An arginine on one strand of the target, an acylphosphatase from the PVC group, lay within reach of both chains of an antibody Fv. In the starting design, the heavy chain (HC) met it with a salt bridge, the light chain (LC) hydrogen-bonded to its backbone, and aromatic rings from both rested against it. Nearby, a tyrosine on a target helix gathered a cluster of nonpolar LC side chains.

Target sequence: MEQREIFFSGMVQGVGFRYTTQRIAARYQVTGYVENLPDGRVHLVVEGDPQEIDRFVSEIYQHLGGFIRSADVNRGPATQKFQRFSIRYGGT

Starting Fv: VH: EVQLLESGGGLVQPGGSLRLSCAASGFTFSDDYMSWVRQAPGKGLEWVSSITNDDSNTYYADSVKGRFTISRDNSKNTLYLQMNSLRAEDTAVYYCARDGLSGDLPFIAMDVWGQGTTVTVSS VL: QAVLTQPASLSASPGASASLTCTLRSGISLRIKFIYWYQQKPGSPPQYLLRYLSDSVKQQGSGVPSRFSGSKDASANAGILLISGLQSEDEADYYCMIFQSNRGVFGGGTKLTVL

Here is the predicted structure of the unmutated complex.
Amino acid sequence: MEQREIFFSGMVQGVGFRYTTQRIAARYQVTGYVENLPDGRVHLVVEGDPQEIDRFVSEIYQHLGGFIRSADVNRGPATQKFQRFSIRYGGT
Amino acid sequence: EVQLLESGGGLVQPGGSLRLSCAASGFTFSDDYMSWVRQAPGKGLEWVSSITNDDSNTYYADSVKGRFTISRDNSKNTLYLQMNSLRAEDTAVYYCARDGLSGDLPFIAMDVWGQGTTVTVSS
Amino acid sequence: QAVLTQPASLSASPGASASLTCTLRSGISLRIKFIYWYQQKPGSPPQYLLRYLSDSVKQQGSGVPSRFSGSKDASANAGILLISGLQSEDEADYYCMIFQSNRGVFGGGTKLTVL
Repeated sequence: MEQREIFFSGMVQGVGFRYTTQRIAARYQVTGYVENLPDGRVHLVVEGDPQEIDRFVSEIYQHLGGFIRSADVNRGPATQKFQRFSIRYGGT
Repeated sequence: EVQLLESGGGLVQPGGSLRLSCAASGFTFSDDYMSWVRQAPGKGLEWVSSITNDDSNTYYADSVKGRFTISRDNSKNTLYLQMNSLRAEDTAVYYCARDGLSGDLPFIAMDVWGQGTTVTVSS
Repeated sequence: QAVLTQPASLSASPGASASLTCTLRSGISLRIKFIYWYQQKPGSPPQYLLRYLSDSVKQQGSGVPSRFSGSKDASANAGILLISGLQSEDEADYYCMIFQSNRGVFGGGTKLTVL
């Protein structure tokens, strides 16, 4: 079990990015959340088996790659504190 | 036809200032991010600065941060680079480039480039 | 800090293939980063060639011949520009580029000689 934290840059807000990501996540065994940041980035925190996360992220790029300029990635051990994948709206 | 045309280059002494302009035509300027990239004589490309389509965010290379200011006027389809406190190492050809971002097309960083304008910083 | 490393020069014969590498060092993975490739001929501005994330997510520049293609070598953390069927007009400087933390990072460039 791994956690990946991904910061997407580009024209990623206001284009259905979070909604599309949540819909994609429903087809994979992943948990976590996606949110808009004040600086215009999209922040993704995802936990799961590394290969499952790889497939999830690959599908994000398949649908949304046209909006993505770049991505910054951090990896770490899963916290296992998420029961589902959700959209966060400006803090809890 | 998409065109980018830089102007405002010239010879300036160290510590001086210049303002570069880039006139854009043939596309919806306000839809795209824009960048400045420079190339010193005989050297490679160096990214200098980028600005979002609505100028809500600006980004700078460490080498120019605090001295250069990127801006745009979407009503005039014009990108600017205000260069202050110029140094000899700022001598380069400065290119204006479109970060082609479109709702109908894939995002392409620096997909269209201008001809460049030359800045020479020499005592 | 992200650093892209390219060999300074490469030579290849007309009709052969050239494989230009662009290696990202310092523990930052290229796996989900687009790598961008630009061609620059003497006295001219750079031109966009293509960007590559994966075989299923990539974009060729308008008018760029299909003999130019991108790939990645995951074990080397490197992007690759493959130019097949080399022609004399392919002699140019080639730059790779990524974005890291909203900053553009160019490689040092490779001078390709076709002879």

All structures and binding effects here were computed, and would need confirming by experiment. Numbering is sequential along each chain and follows no antibody scheme.

The first mutant changed LC arginine 31 to serine in CDR-L1. The arginine had formed a salt bridge with target Asp54, but also sat close to target Arg4 and Arg75. Predicted affinity increased, and the mutant became the working design. The serine only grazed Arg75, so relief from charge repulsion probably outweighed the lost salt bridge.

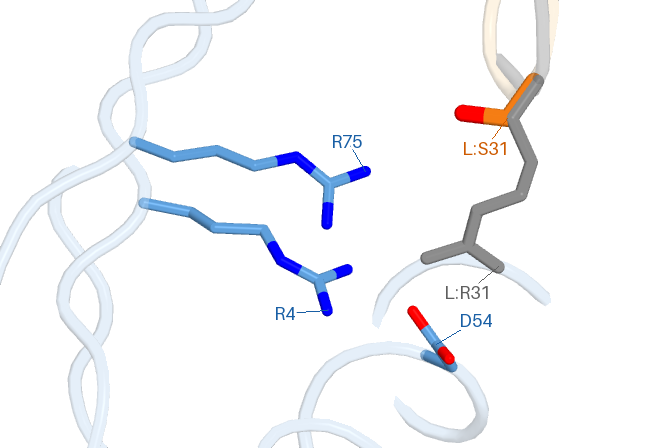
LC arginine 31 (gray) to serine (orange), with target Arg4, Asp54 and Arg75 (blue). Throughout, dashed lines are the polar contacts of just the one model drawn; only those that persist from model to model count as bonds in the text.

In CDR-L2, LC leucine 53 to isoleucine altered a side chain that lay against target Tyr61. The computed effect was neutral, and the leucine stayed. Isoleucine made the same contact, suggesting that either branching pattern suited this spot.

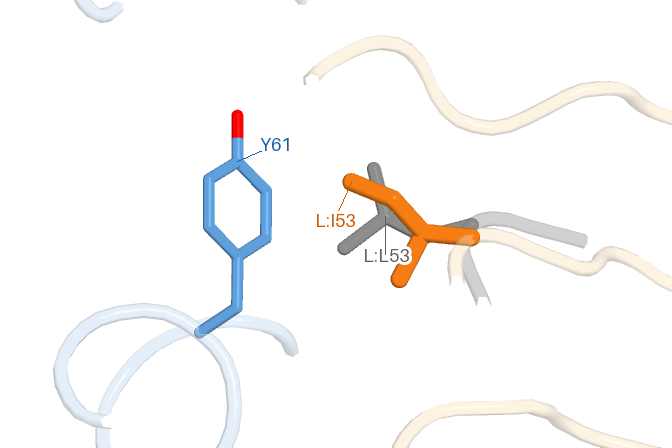
LC leucine 53 to isoleucine, beside target Tyr61.

The next mutant paired LC isoleucine 32 to leucine with LC lysine 33 to glycine. The isoleucine had nestled among target Ile6, Tyr61, Ala71 and Val73, its backbone bonded to Tyr61, while the lysine had engaged Asp72 and the Ala71 backbone. The pair was expected to reduce affinity sharply and was dropped. No reliable bound structure emerged, though altered packing, a lost salt bridge and a looser loop were all plausible causes.

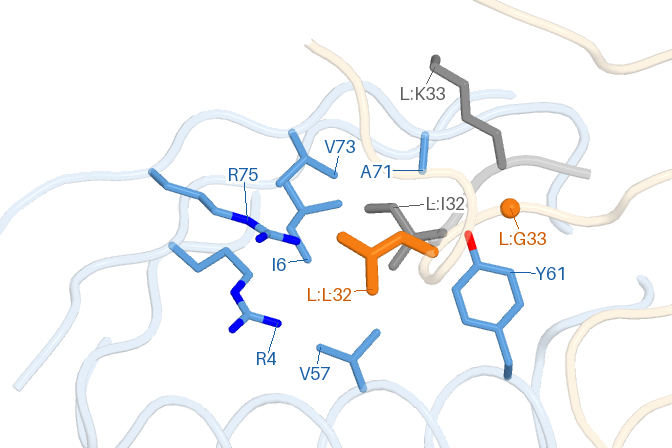
LC isoleucine 32 to leucine and lysine 33 to glycine, near target Ile6, Tyr61, Ala71 and Val73.

Three swaps came together in CDR-H3: HC aspartate 99 to glutamate, leucine 105 to glycine and phenylalanine 107 to tryptophan. The aspartate had paired with target Arg69, and the leucine had no steady partner. The phenylalanine had touched target Gly10, Phe67 and Arg69 and shared a backbone hydrogen bond with Gly66. The combination was computed to be favorable, and all three entered the working design. Glutamate kept the salt bridge, while tryptophan kept the backbone bond and covered Gly10, Met11, Ile68 and Arg69. Its broader ring may have filled the site better, although no swap was tested alone.

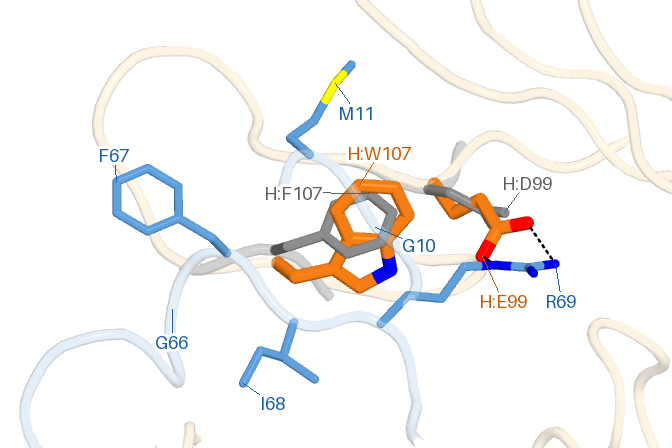
HC phenylalanine 107 to tryptophan and aspartate 99 to glutamate, with target Gly10, Met11, Ile68 and Arg69.

Another mutant combined HC asparagine 53 to glutamine, HC tryptophan 107 to phenylalanine and LC leucine 30 to serine. The asparagine had touched target Met11, the tryptophan had spanned the patch just described, and the leucine had made no lasting contact. The predicted effect was negative, so none was kept. Glutamine scarcely reached Met11, and phenylalanine retained only the backbone bond to Gly66. Thinner packing around Met11 was a likely cause.

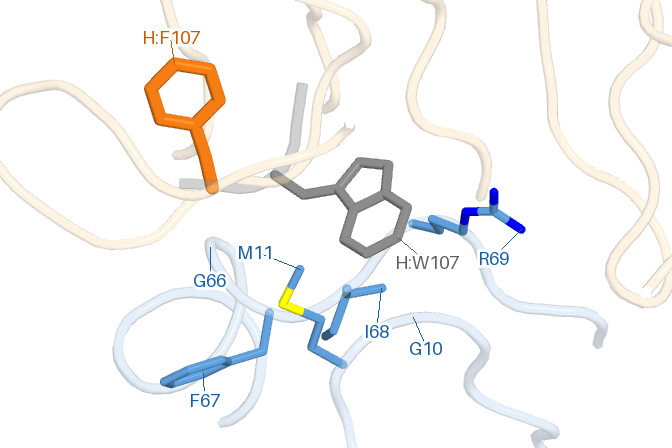
HC tryptophan 107 to phenylalanine, with target Gly10, Met11, Gly66 and Arg69.

HC serine 50 to glycine was then tried with LC valine 57 to serine and LC phenylalanine 99 to glycine. On the target, the original serine had hydrogen-bonded to Arg69, the valine had leaned on Tyr61 and Gln62, and the phenylalanine had covered Arg69 and Ser70. Predicted affinity decreased steeply, and the mutant was set aside. The complex could not be modelled with confidence, perhaps because support for Arg69 and Tyr61 had been trimmed at once.

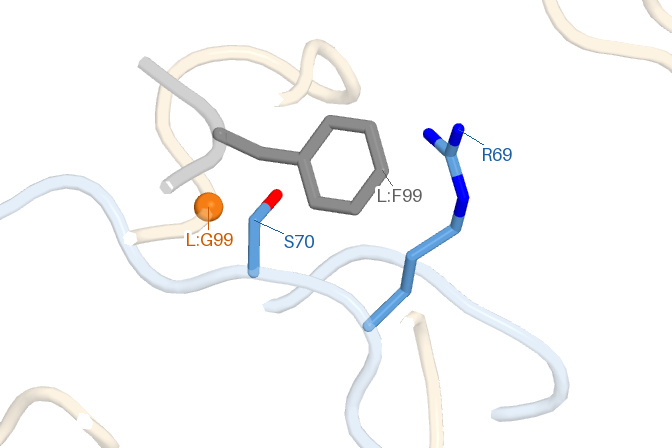
LC phenylalanine 99 to glycine, beside target Arg69 and Ser70.

The following mutant carried HC tyrosine 33 to serine, LC lysine 33 to isoleucine and LC valine 57 to leucine. The tyrosine had bonded to the target's Gly10 backbone and touched Met11 and Arg69. The lysine had held target Ala71 and Asp72, and the valine Tyr61 and Gln62. These swaps were expected to hurt greatly and were discarded. Serine lost steady contact, isoleucine merely brushed Ala71, and leucine kept only Tyr61. The missing ring and salt bridge may both have mattered.

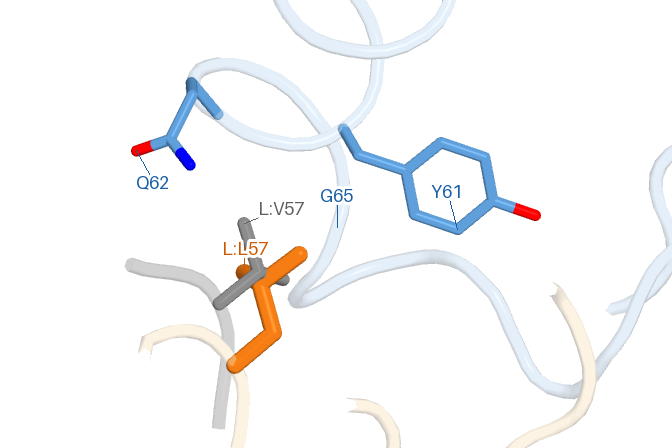
LC valine 57 to leucine, with target Tyr61, Gln62 and Gly65.

In the framework, LC arginine 51 to lysine replaced a side chain that hydrogen-bonded to the backbone of target Gly65 and Ile68. Predicted affinity hardly moved, and arginine remained. Lysine made no steady contact, and LC Tyr36 lost its bond to target Arg69. New bonds from LC Ser101 and LC Asn102 to target Asp72 and Arg69 may have compensated, or the retained charge may have sufficed.

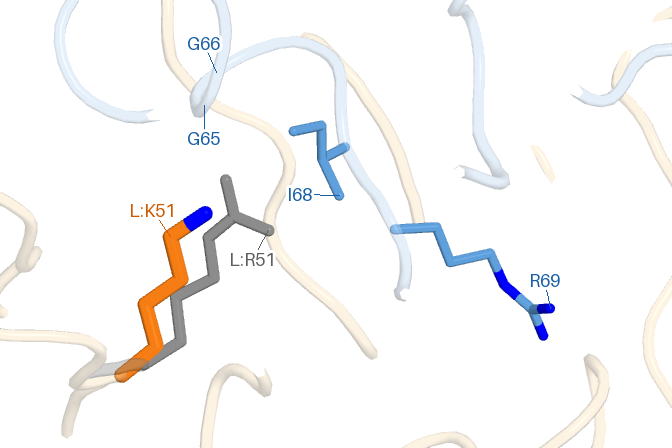
LC arginine 51 to lysine, with target Gly65, Gly66, Ile68 and Arg69.

LC phenylalanine 34 to arginine came with LC tyrosine 36 to leucine, both in CDR-L1. The phenylalanine had pressed against target Tyr61, Gly65 and Ile68, and the tyrosine had bonded to the Arg69 backbone. This mutant was computed to be strongly unfavorable and went no further. The new arginine still touched Tyr61 and bonded to the Gly65 and Ile68 backbone, but leucine found no partner. HC contacts with target Gly10, Met11 and Asp39 also lapsed, hinting that the whole Fv had shifted.

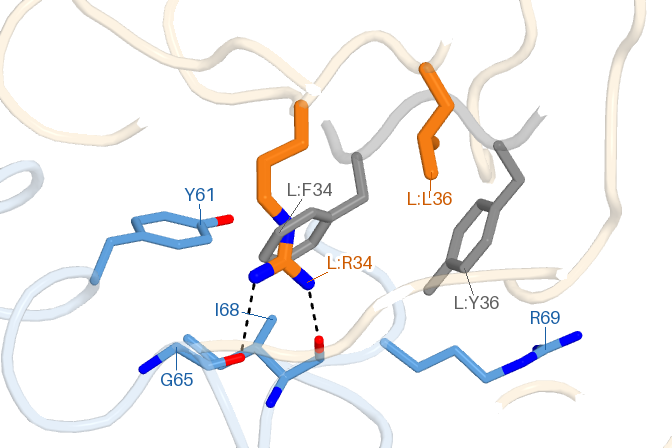
LC phenylalanine 34 to arginine and tyrosine 36 to leucine, with target Tyr61, Gly65, Ile68 and Arg69.

Back in CDR-H3, a mutant joined HC proline 106 to asparagine with HC methionine 110 to glycine. The proline had only skimmed target Gly66, and the methionine had no steady target contact. The pair was expected to enhance affinity, and both joined the working design. Asparagine settled against Gly66, while glycine stayed out of contact and LC Ile32 lost touch with target Ile6. A less constrained loop may have fitted more closely, but the two contributions could not be separated.

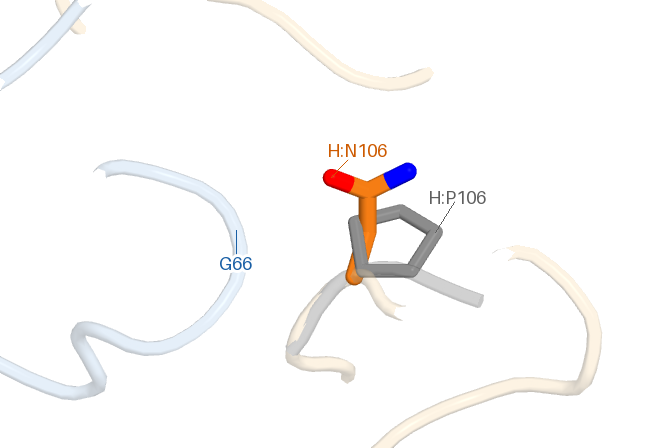
HC proline 106 to asparagine, beside target Gly66.

The same loop next received HC asparagine 106 to glycine and HC tryptophan 107 to tyrosine. The asparagine had rested on target Gly66, and the tryptophan on Gly10, Met11, Ile68 and Arg69. Predicted affinity decreased, leaving the working design unchanged. Glycine barely met Gly66. Tyrosine kept the backbone bond and the Arg69 packing and added a hydrogen bond to Arg69, which apparently did not repay the surface left uncovered.

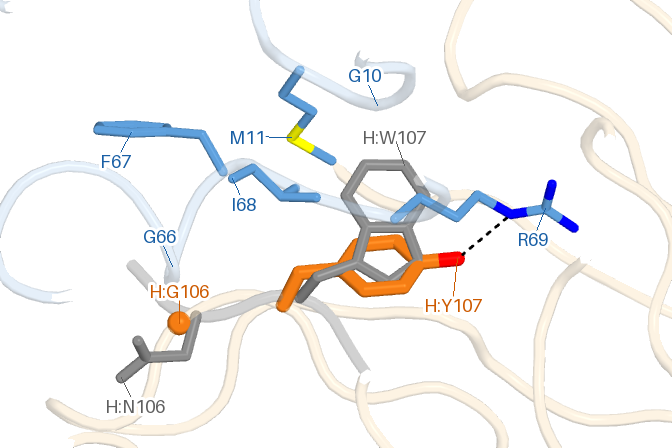
HC tryptophan 107 to tyrosine and asparagine 106 to glycine, with target Met11, Gly66, Ile68 and Arg69.

HC glutamate 99 to aspartate and LC phenylalanine 99 to tyrosine changed the salt-bridge partner of target Arg69 and a ring lying over Arg69 and Ser70. The predicted effect was negligible, and neither was adopted. Both sets of contacts persisted, suggesting that an acid and an aromatic ring mattered more than their exact forms.

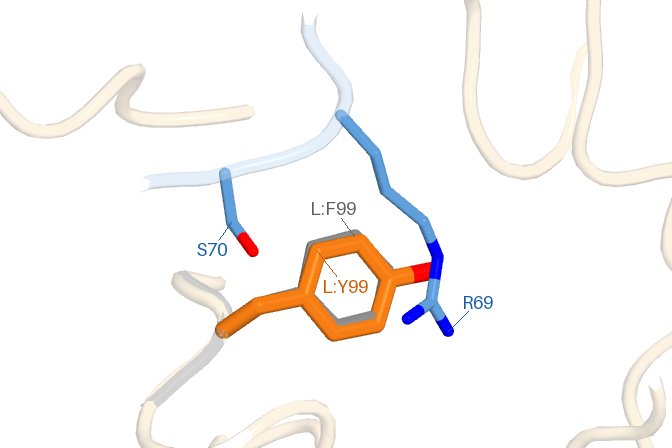
LC phenylalanine 99 to tyrosine, beside target Arg69 and Ser70.

In CDR-H2, HC asparagine 57 to tyrosine replaced a residue bonded to the backbone of target Asp39. The swap was expected neither to help nor to hurt, and asparagine was retained. Tyrosine lay along target Asp39 and Gly40 and bonded to the backbone of Pro38 and Gly40, seemingly an even trade.

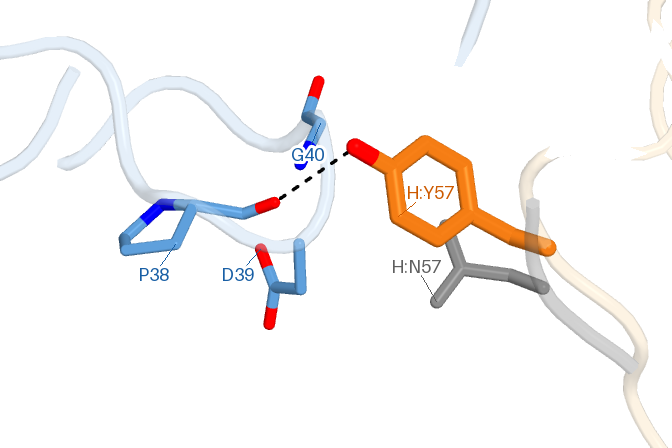
HC asparagine 57 to tyrosine, with target Pro38, Asp39 and Gly40.

LC leucine 53 to phenylalanine and LC valine 57 to asparagine altered two neighbors of target Tyr61, the valine also touching Gln62. The mutant was computed to be unfavorable and was not kept. Phenylalanine still met Tyr61, but asparagine exchanged packing for a bond to that residue's backbone, and LC Ile32 no longer packed there. The nonpolar cluster had probably loosened.

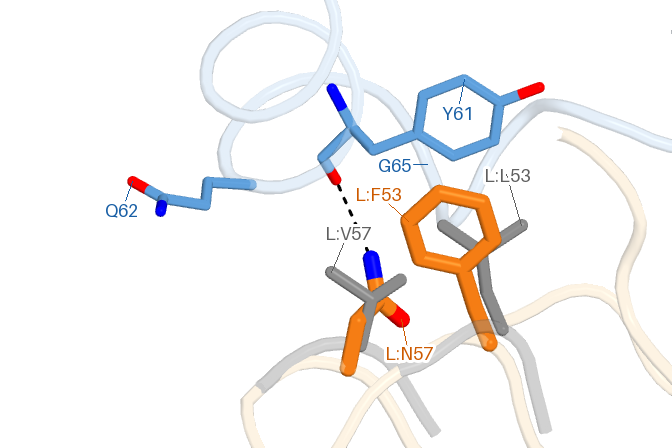
LC valine 57 to asparagine and leucine 53 to phenylalanine, with target Tyr61, Gln62 and Gly65.

LC arginine 51 to glutamine revisited the framework residue bonded to the backbone of target Gly65 and Ile68. This swap was expected to reduce affinity, so arginine stayed. Glutamine made no steady contact, and CDR-H3 lost packing on target Gly66 and Ile68. Since lysine had given up the same hydrogen bonds without a predicted penalty, positive charge seemed the more important feature.

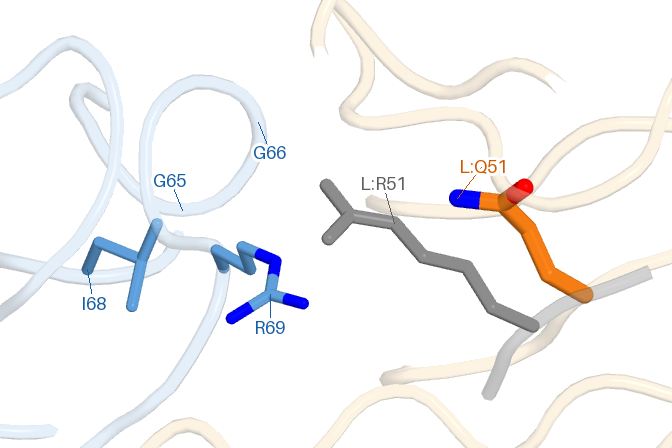
LC arginine 51 to glutamine, with target Gly65, Gly66, Ile68 and Arg69.

In CDR-H1, HC tyrosine 33 to asparagine changed a residue that bonded to the target's Gly10 backbone and lay against Arg69. The predicted effect was negative, and the tyrosine was retained. Asparagine made only glancing contact with target Met11, presumably being too short to replace either interaction.

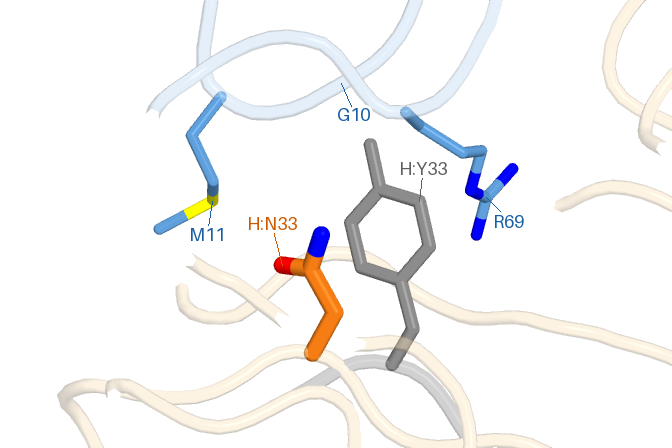
HC tyrosine 33 to asparagine, with target Gly10, Met11 and Arg69.

The best design overall was thus the working design carrying LC Ser31 together with HC Glu99, Gly105, Asn106, Trp107 and Gly110. Its predicted affinity was far above that of the start, and its interface was modelled with confidence.

Final Fv: VH: EVQLLESGGGLVQPGGSLRLSCAASGFTFSDDYMSWVRQAPGKGLEWVSSITNDDSNTYYADSVKGRFTISRDNSKNTLYLQMNSLRAEDTAVYYCAREGLSGDGNWIAGDVWGQGTTVTVSS VL: QAVLTQPASLSASPGASASLTCTLRSGISLSIKFIYWYQQKPGSPPQYLLRYLSDSVKQQGSGVPSRFSGSKDASANAGILLISGLQSEDEADYYCMIFQSNRGVFGGGTKLTVL

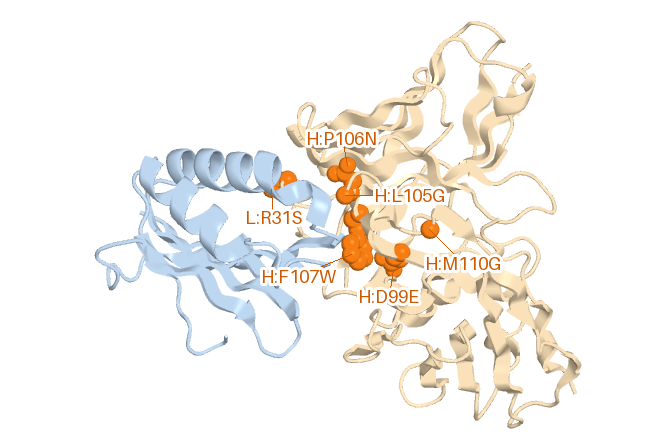
The final complex, with the target pale blue, the binder pale orange and side chains that differ from the start as orange spheres.

Taken together, the predictions favored a binder that surrounded target Arg69. This meant an acid at HC 99, phenylalanine or tyrosine at LC 99, tyrosine at HC 33, and tryptophan at HC 107 reaching across to target Gly10 and Met11, with hydrogen bonds from HC Ser50 and LC Tyr36. Around target Tyr61 they favored nonpolar side chains: LC Ile32, Phe34 and Val57, with leucine or isoleucine at LC 53. Several of these preferences rested on swaps made in groups.

Positive charge appeared to suit LC 51, near the target backbone, and LC 33, opposite target Asp72, whereas a small neutral residue was preferred at LC 31, close to target Arg4 and Arg75. The changes to avoid were placing a cation beside those two arginines, shrinking the rings around Arg69, and trading broad nonpolar contact for additional hydrogen bonds.